The target is a fibronectin type-III domain of the human collagen alpha-1(XX) chain. Its binding site lies mostly on beta strands, and the binder is a 118-residue nanobody.

Target sequence: SPSQLSMTELPGDAVQLAWVAAAPSGVLVYQITWTPLGEGKAHEISVPGNLGTAVLPGLGRHTEYDVTILAYYRDGARSDPVSLRYTPST

Starting nanobody: EVQLVESGGGLVQPGGSLTLSCAASGFIFILNYMAWYRQAPGKKRELVAAIRLFGKTDYMDSVKGRFTISRDNAKNSVYLQMNSLRAEDTAVYYCARSLMYGGPVESWGQGTLVTVSS

Residues are numbered sequentially along each chain, not by an antibody scheme. Every structure and binding effect described here is a computational prediction, not a measurement.

At the outset, all three of the nanobody's binding loops (CDRs) meet the target strand carrying Glu44, Ile45 and Ser46. Target Leu28, Val29, Trp34 and Tyr72 offer hydrophobic surface around it. Each step mutates the parent sequence, meaning the best design so far, and only improvements are carried forward.

## Step 1: R52Q/Y101D

Q: How would R52Q/Y101D change the binder's engagement with the target?

A: It is predicted to weaken engagement. Binder Arg52 in CDR2 forms a salt bridge with target Glu44, while Tyr101 in CDR3 hydrogen-bonds to Glu44 backbone to backbone. The variant cannot be placed reliably. Removing a positive charge and adding a negative one near a glutamate is a plausible cause, though the mutations are not tested separately.

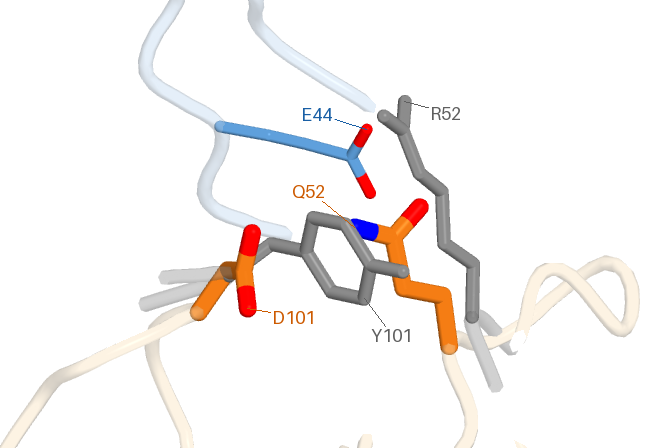
R52Q and Y101D beside target Glu44, with old side chains in gray, new ones in orange and target residues in blue. Dashes in these pictures mark polar contacts in a single prediction; a bond that most other predictions lack is treated as absent in the text.

## Step 2: F54S

Q: Could F54S boost the binder's affinity for the target?

A: No, predicted binding falls. Phe54 in CDR2 rests against target Val29 and Tyr72. A small, polar serine probably cannot cover this hydrophobic patch, and no dependable binding geometry emerges.

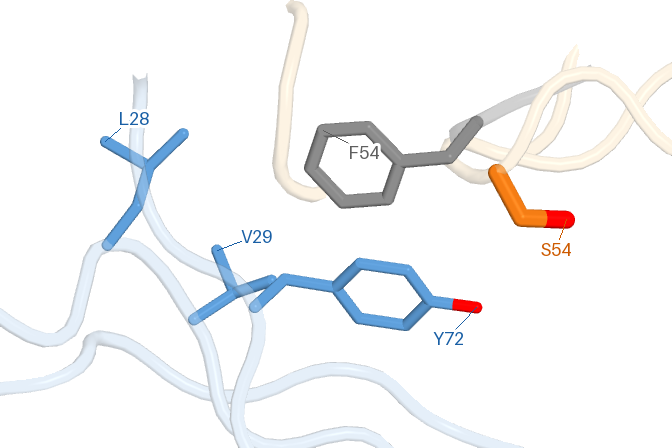
F54S with target Leu28, Val29 and Tyr72.

## Step 3: Y33A/F54N

Q: Is binding diminished or enhanced in the Y33A/F54N variant?

A: Predicted binding is greatly diminished. Tyr33 in CDR1 lies against target Glu44 and Ile45 and hydrogen-bonds to Glu44, Ser46 and the strand's backbone. Alanine has neither ring nor hydroxyl, and asparagine makes binder position 54 polar. The variant's placement is uncertain, and both losses may contribute.

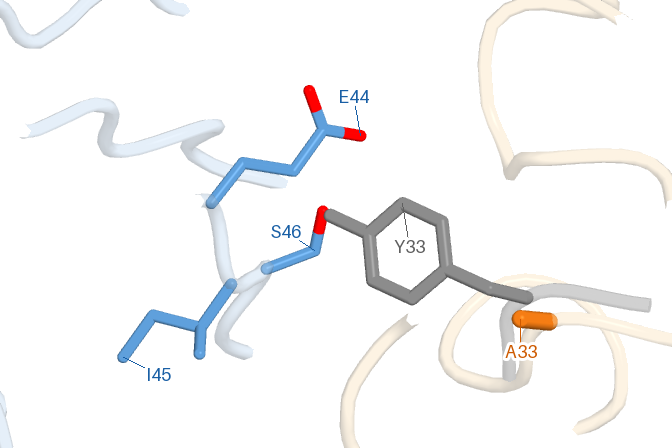
Y33A with target Glu44, Ile45 and Ser46.

## Step 4: I30F

Q: How would I30F change the interaction with the target?

A: It is expected to strengthen it. Binder position 30, in CDR1, touches target Leu28 before and after, while neighboring binder Leu31 loses its contact with target Val47. The broader ring may cover Leu28 better, although the contacts alone do not explain the gain. I30F joins the parent sequence.

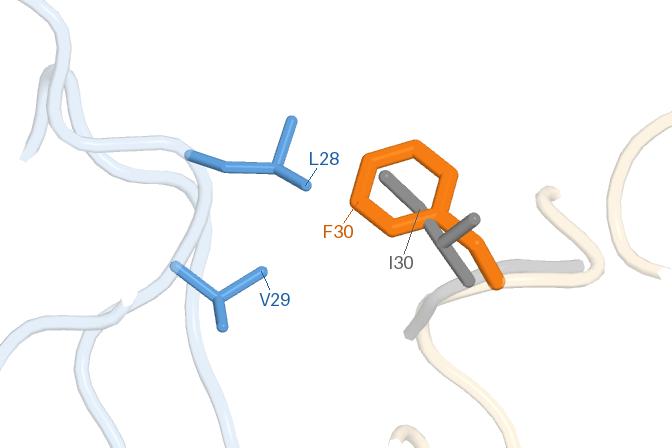
I30F with target Leu28 and Val29.

## Step 5: M100H/Y101F

Q: Is this binder improved by M100H/Y101F?

A: It appears so, as predicted binding rises. In CDR3, Met100 sits against target Trp34 and Ile45. His100 keeps those partners, reaches target His43 and Pro57, and hydrogen-bonds to His43. Binder Phe101 retains the backbone bond to target Glu44 and now also presses against that residue.

Histidine offers a flat ring with polar nitrogens, which may suit this partly polar surface, but neither mutation can take sole credit. Both enter the parent sequence.

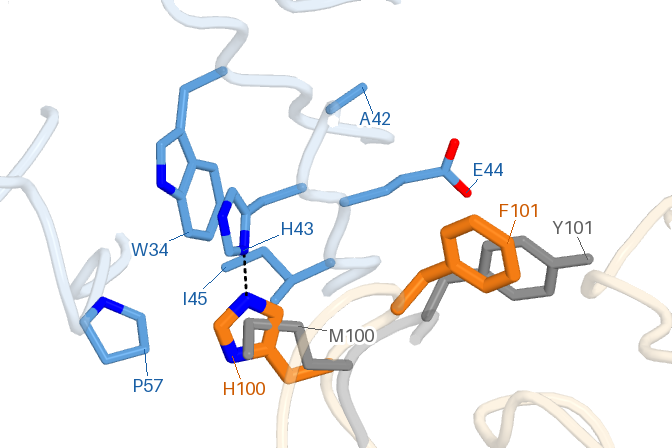
M100H and Y101F with target Trp34, Ala42, His43, Glu44, Ile45 and Pro57.

## Step 6: F101L

Q: How would F101L change engagement with the target?

A: It sharply weakens modelled engagement. Like Phe101, binder Leu101 contacts target Glu44 and bonds to its backbone. However, binder His100 loses both its packing and its hydrogen bond with target His43. The ring at 101 may therefore help hold its neighbor in position.

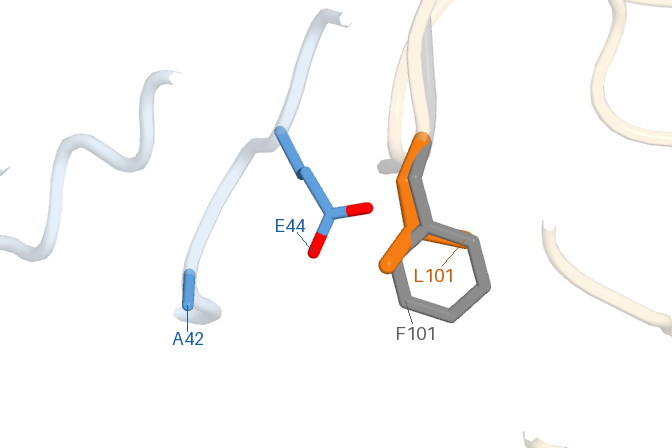
F101L with target Ala42 and Glu44.

## Step 7: Y33M/R52L

Q: Could Y33M/R52L boost affinity for the target?

A: No, computed binding drops steeply. Binder Tyr33 and Arg52 both make polar contacts with target Glu44. The variant has no trustworthy pose, probably because hydrophobic methionine and leucine replace neither the hydroxyl nor the charge.

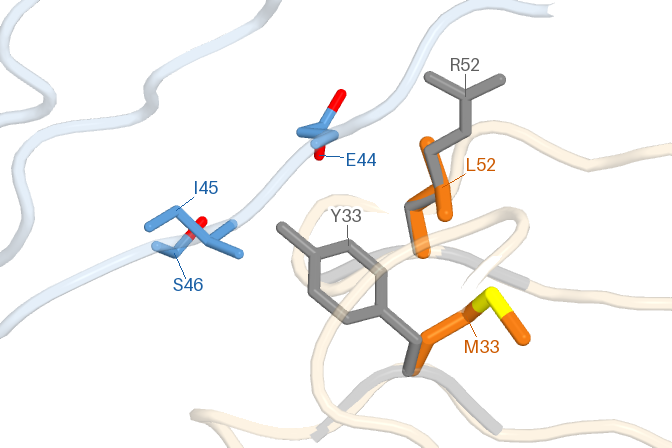
Y33M and R52L laid onto the earlier design's pose, with target Glu44, Ile45 and Ser46.

## Step 8: L53F/F101Y

Q: Is binding enhanced or diminished in the L53F/F101Y variant?

A: It is predicted to be much diminished. In CDR2, Leu53 rests on target Ser46, whereas Phe53 meets target Val29, which binder Phe30 now also touches. Binder Tyr101 keeps the contacts that Phe101 makes with target Glu44. Leaving Ser46 or restoring the hydroxyl could be costly, but this step cannot separate the two.

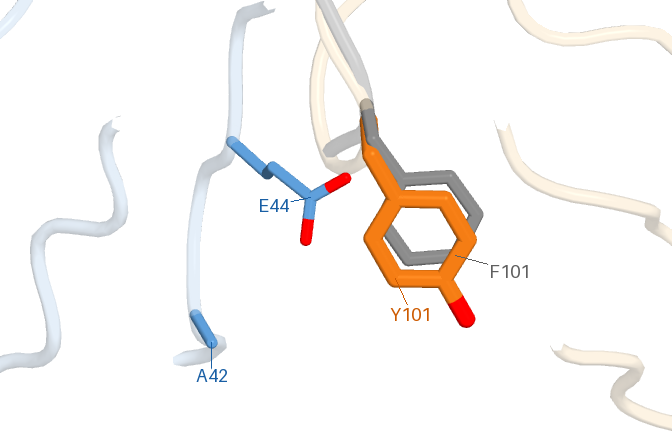
F101Y with target Ala42 and Glu44.

## Step 9: F30T/Y33D

Q: How would F30T/Y33D change the interaction?

A: It is expected to weaken it greatly. The binder gives up the ring that covers target Leu28 and the tyrosine that grips the central strand, and its position becomes uncertain. Aspartate may also be repelled by target Glu44.

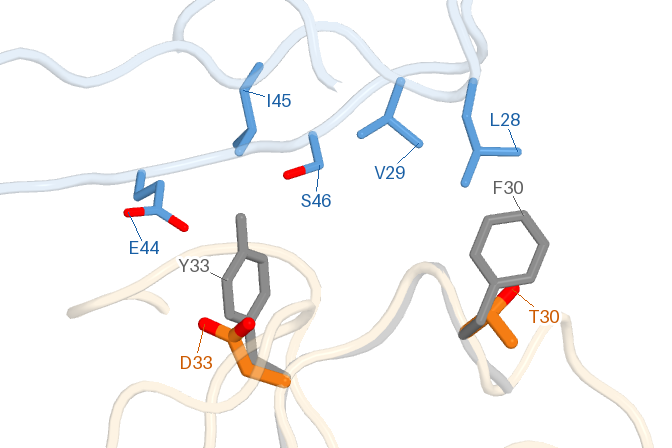
F30T and Y33D overlaid on the earlier design's pose, with target Leu28, Val29, Glu44, Ile45 and Ser46.

## Step 10: R52K/F54M

Q: Is this binder improved by R52K/F54M?

A: It appears not; predicted binding is far worse. Binder Lys52 preserves the salt bridge and lies against target Glu44. Binder Met54 keeps target Tyr72 but loses Val29, and the backbone of binder Gly102 gains a hydrogen bond to target Lys41. Charge and hydrophobicity are both conserved, so side-chain shape probably matters at one or both positions.

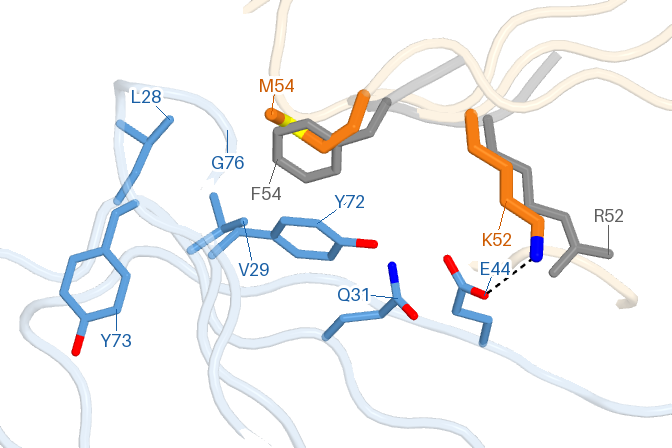
R52K and F54M with target residues including Leu28, Val29, Glu44 and Tyr72.

## Step 11: L99K

Q: How would L99K change the binder's engagement?

A: It strengthens predicted engagement. Position 99 in CDR3 only grazes target Glu44 and Ile45 with either side chain, so direct contacts do not explain the gain. Longer-range attraction between lysine and Glu44 is one possibility. L99K joins the parent sequence.

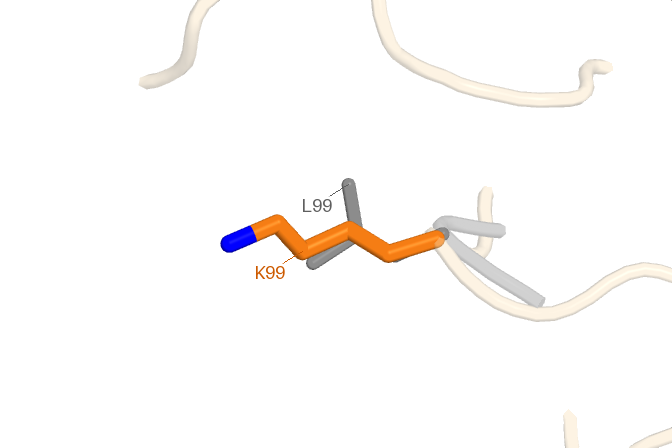
L99K, with no target residue near enough to be drawn.

## Step 12: Y33T/L53T

Q: Could Y33T/L53T boost binding to the target?

A: No, a large reduction is predicted. Binder Tyr33 and Leu53 both meet target Ser46, and without them no reliable arrangement is found. Threonine has a hydroxyl, but is probably too short to reach the tyrosine's partners, and it offers less nonpolar surface than leucine.

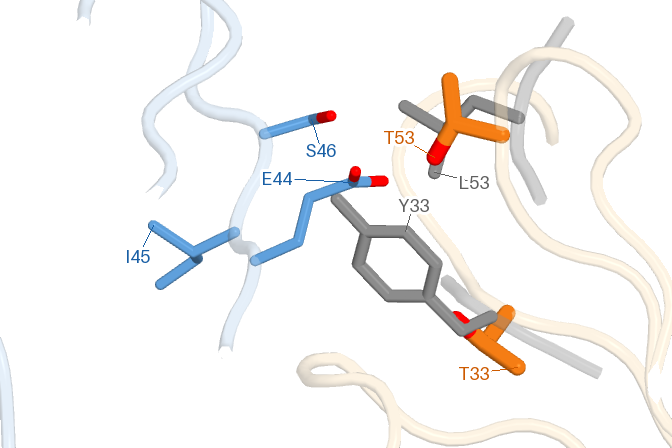
Y33T and L53T with target Glu44, Ile45 and Ser46.

## Step 13: R52H/F101Y

Q: Is binding diminished or enhanced in the R52H/F101Y variant?

A: Computed binding is strongly diminished. Binder His52, shorter than arginine and mostly neutral, trades the salt bridge with target Glu44 for a hydrogen bond. Binder Tyr101 keeps the existing contacts. The lost charge is a plausible cause, but F101Y also features in step 8 and may share the blame.

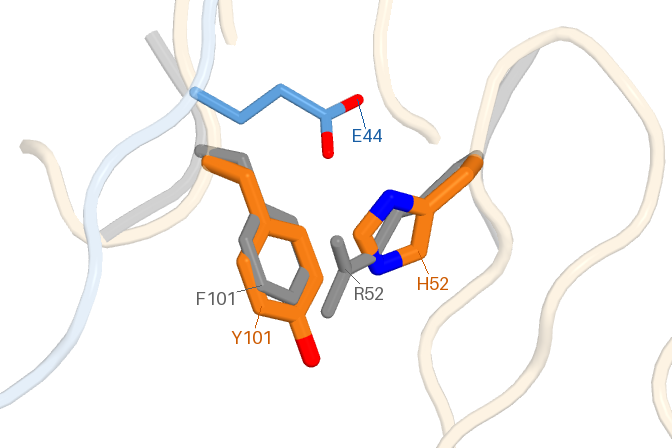
R52H and F101Y with target Glu44.

## Step 14: Y33S

Q: How would Y33S change the interaction with the target?

A: It is predicted to weaken it severely. This step isolates binder Tyr33, with its packing and hydrogen bonds along target Glu44 to Ser46. The serine variant has no well-defined pose, suggesting that a hydroxyl is not enough without the ring's reach and surface.

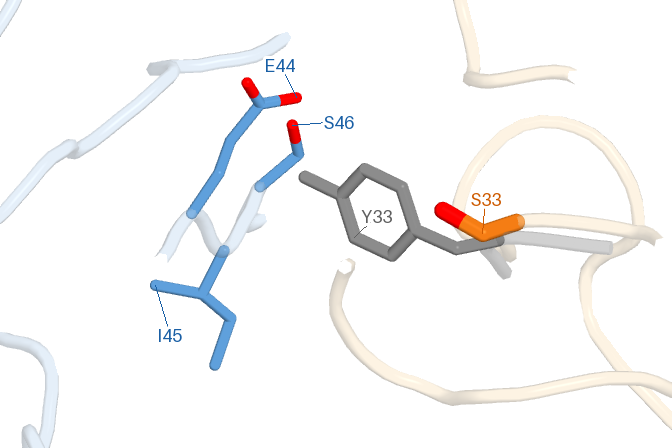
Y33S with target Glu44, Ile45 and Ser46.

## Step 15: F54G

Q: Is this binder improved by F54G?

A: It appears not; modelled binding worsens greatly. In the current parent sequence, Phe54 covers target Leu28 as well as Val29 and Tyr72. Glycine presumably leaves this patch bare and may loosen CDR2, and the variant cannot be positioned with confidence.

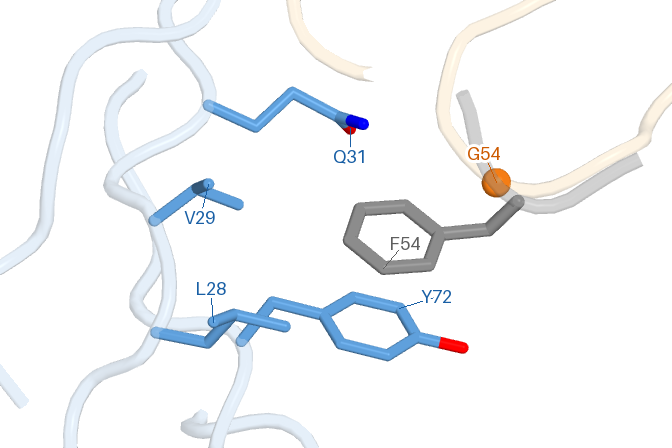
F54G laid onto the earlier design's pose, with target Leu28, Val29, Gln31 and Tyr72.

## Step 16: F54R/H100Y

Q: How would F54R/H100Y change engagement with the target?

A: Predicted engagement is far weaker. Binder Arg54 would bring a charge to the hydrophobic patch that Phe54 covers. Binder Tyr100 may be too large for the place His100 occupies among target Trp34, His43, Ile45 and Pro57. With no dependable pose, either explanation remains tentative.

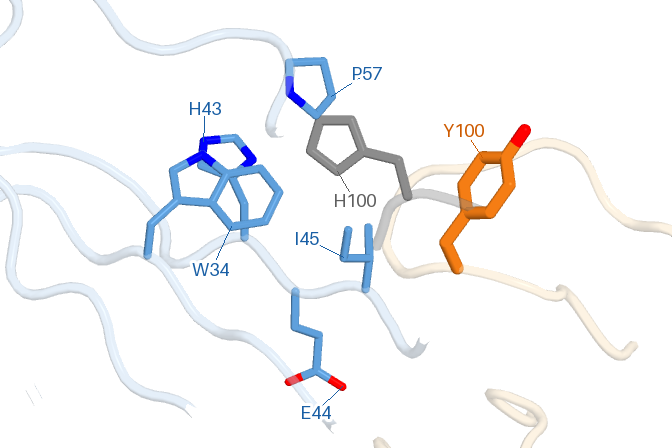
H100Y with target Trp34, His43, Glu44, Ile45 and Pro57.

## What this target wants

The best design carries I30F/L99K/M100H/Y101F. It is predicted to bind far better than the starting nanobody, with moderate confidence in the modelled interface.

Final sequence: EVQLVESGGGLVQPGGSLTLSCAASGFIFFLNYMAWYRQAPGKKRELVAAIRLFGKTDYMDSVKGRFTISRDNAKNSVYLQMNSLRAEDTAVYYCARSKHFGGPVESWGQGTLVTVSS

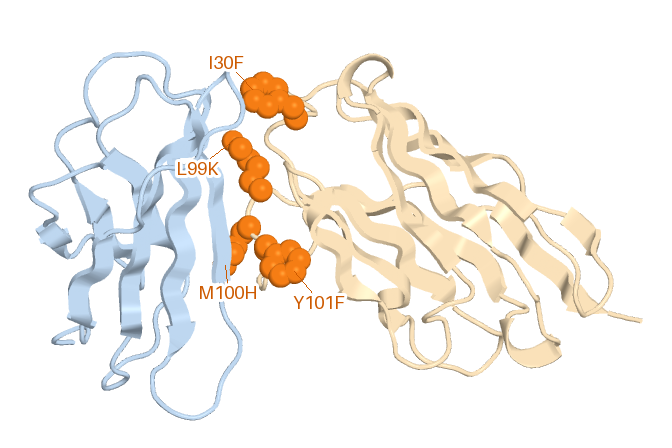
The whole final complex, with the target in pale blue, the binder in pale orange and side chains that differ from the start as orange spheres.

The predictions favor a binder organized around target Glu44 and its strand. Binder Tyr33 supplies packing and hydrogen bonds, Arg52 a salt bridge and Phe101 a backbone bond, while Leu53 rests on target Ser46. Aromatic Phe30 and Phe54 on the binder cover the target's Leu28, Val29 and Tyr72 patch. In CDR3, the predictions prefer His100 paired with Phe101, along with lysine at the peripheral position 99.

They disfavor shrinking binder Tyr33 or Phe54 and replacing Phe101 with leucine. Every replacement of Arg52 also fares worse, though always alongside another mutation. Acidic side chains near target Glu44 and polar ones over the hydrophobic patch are probably best avoided.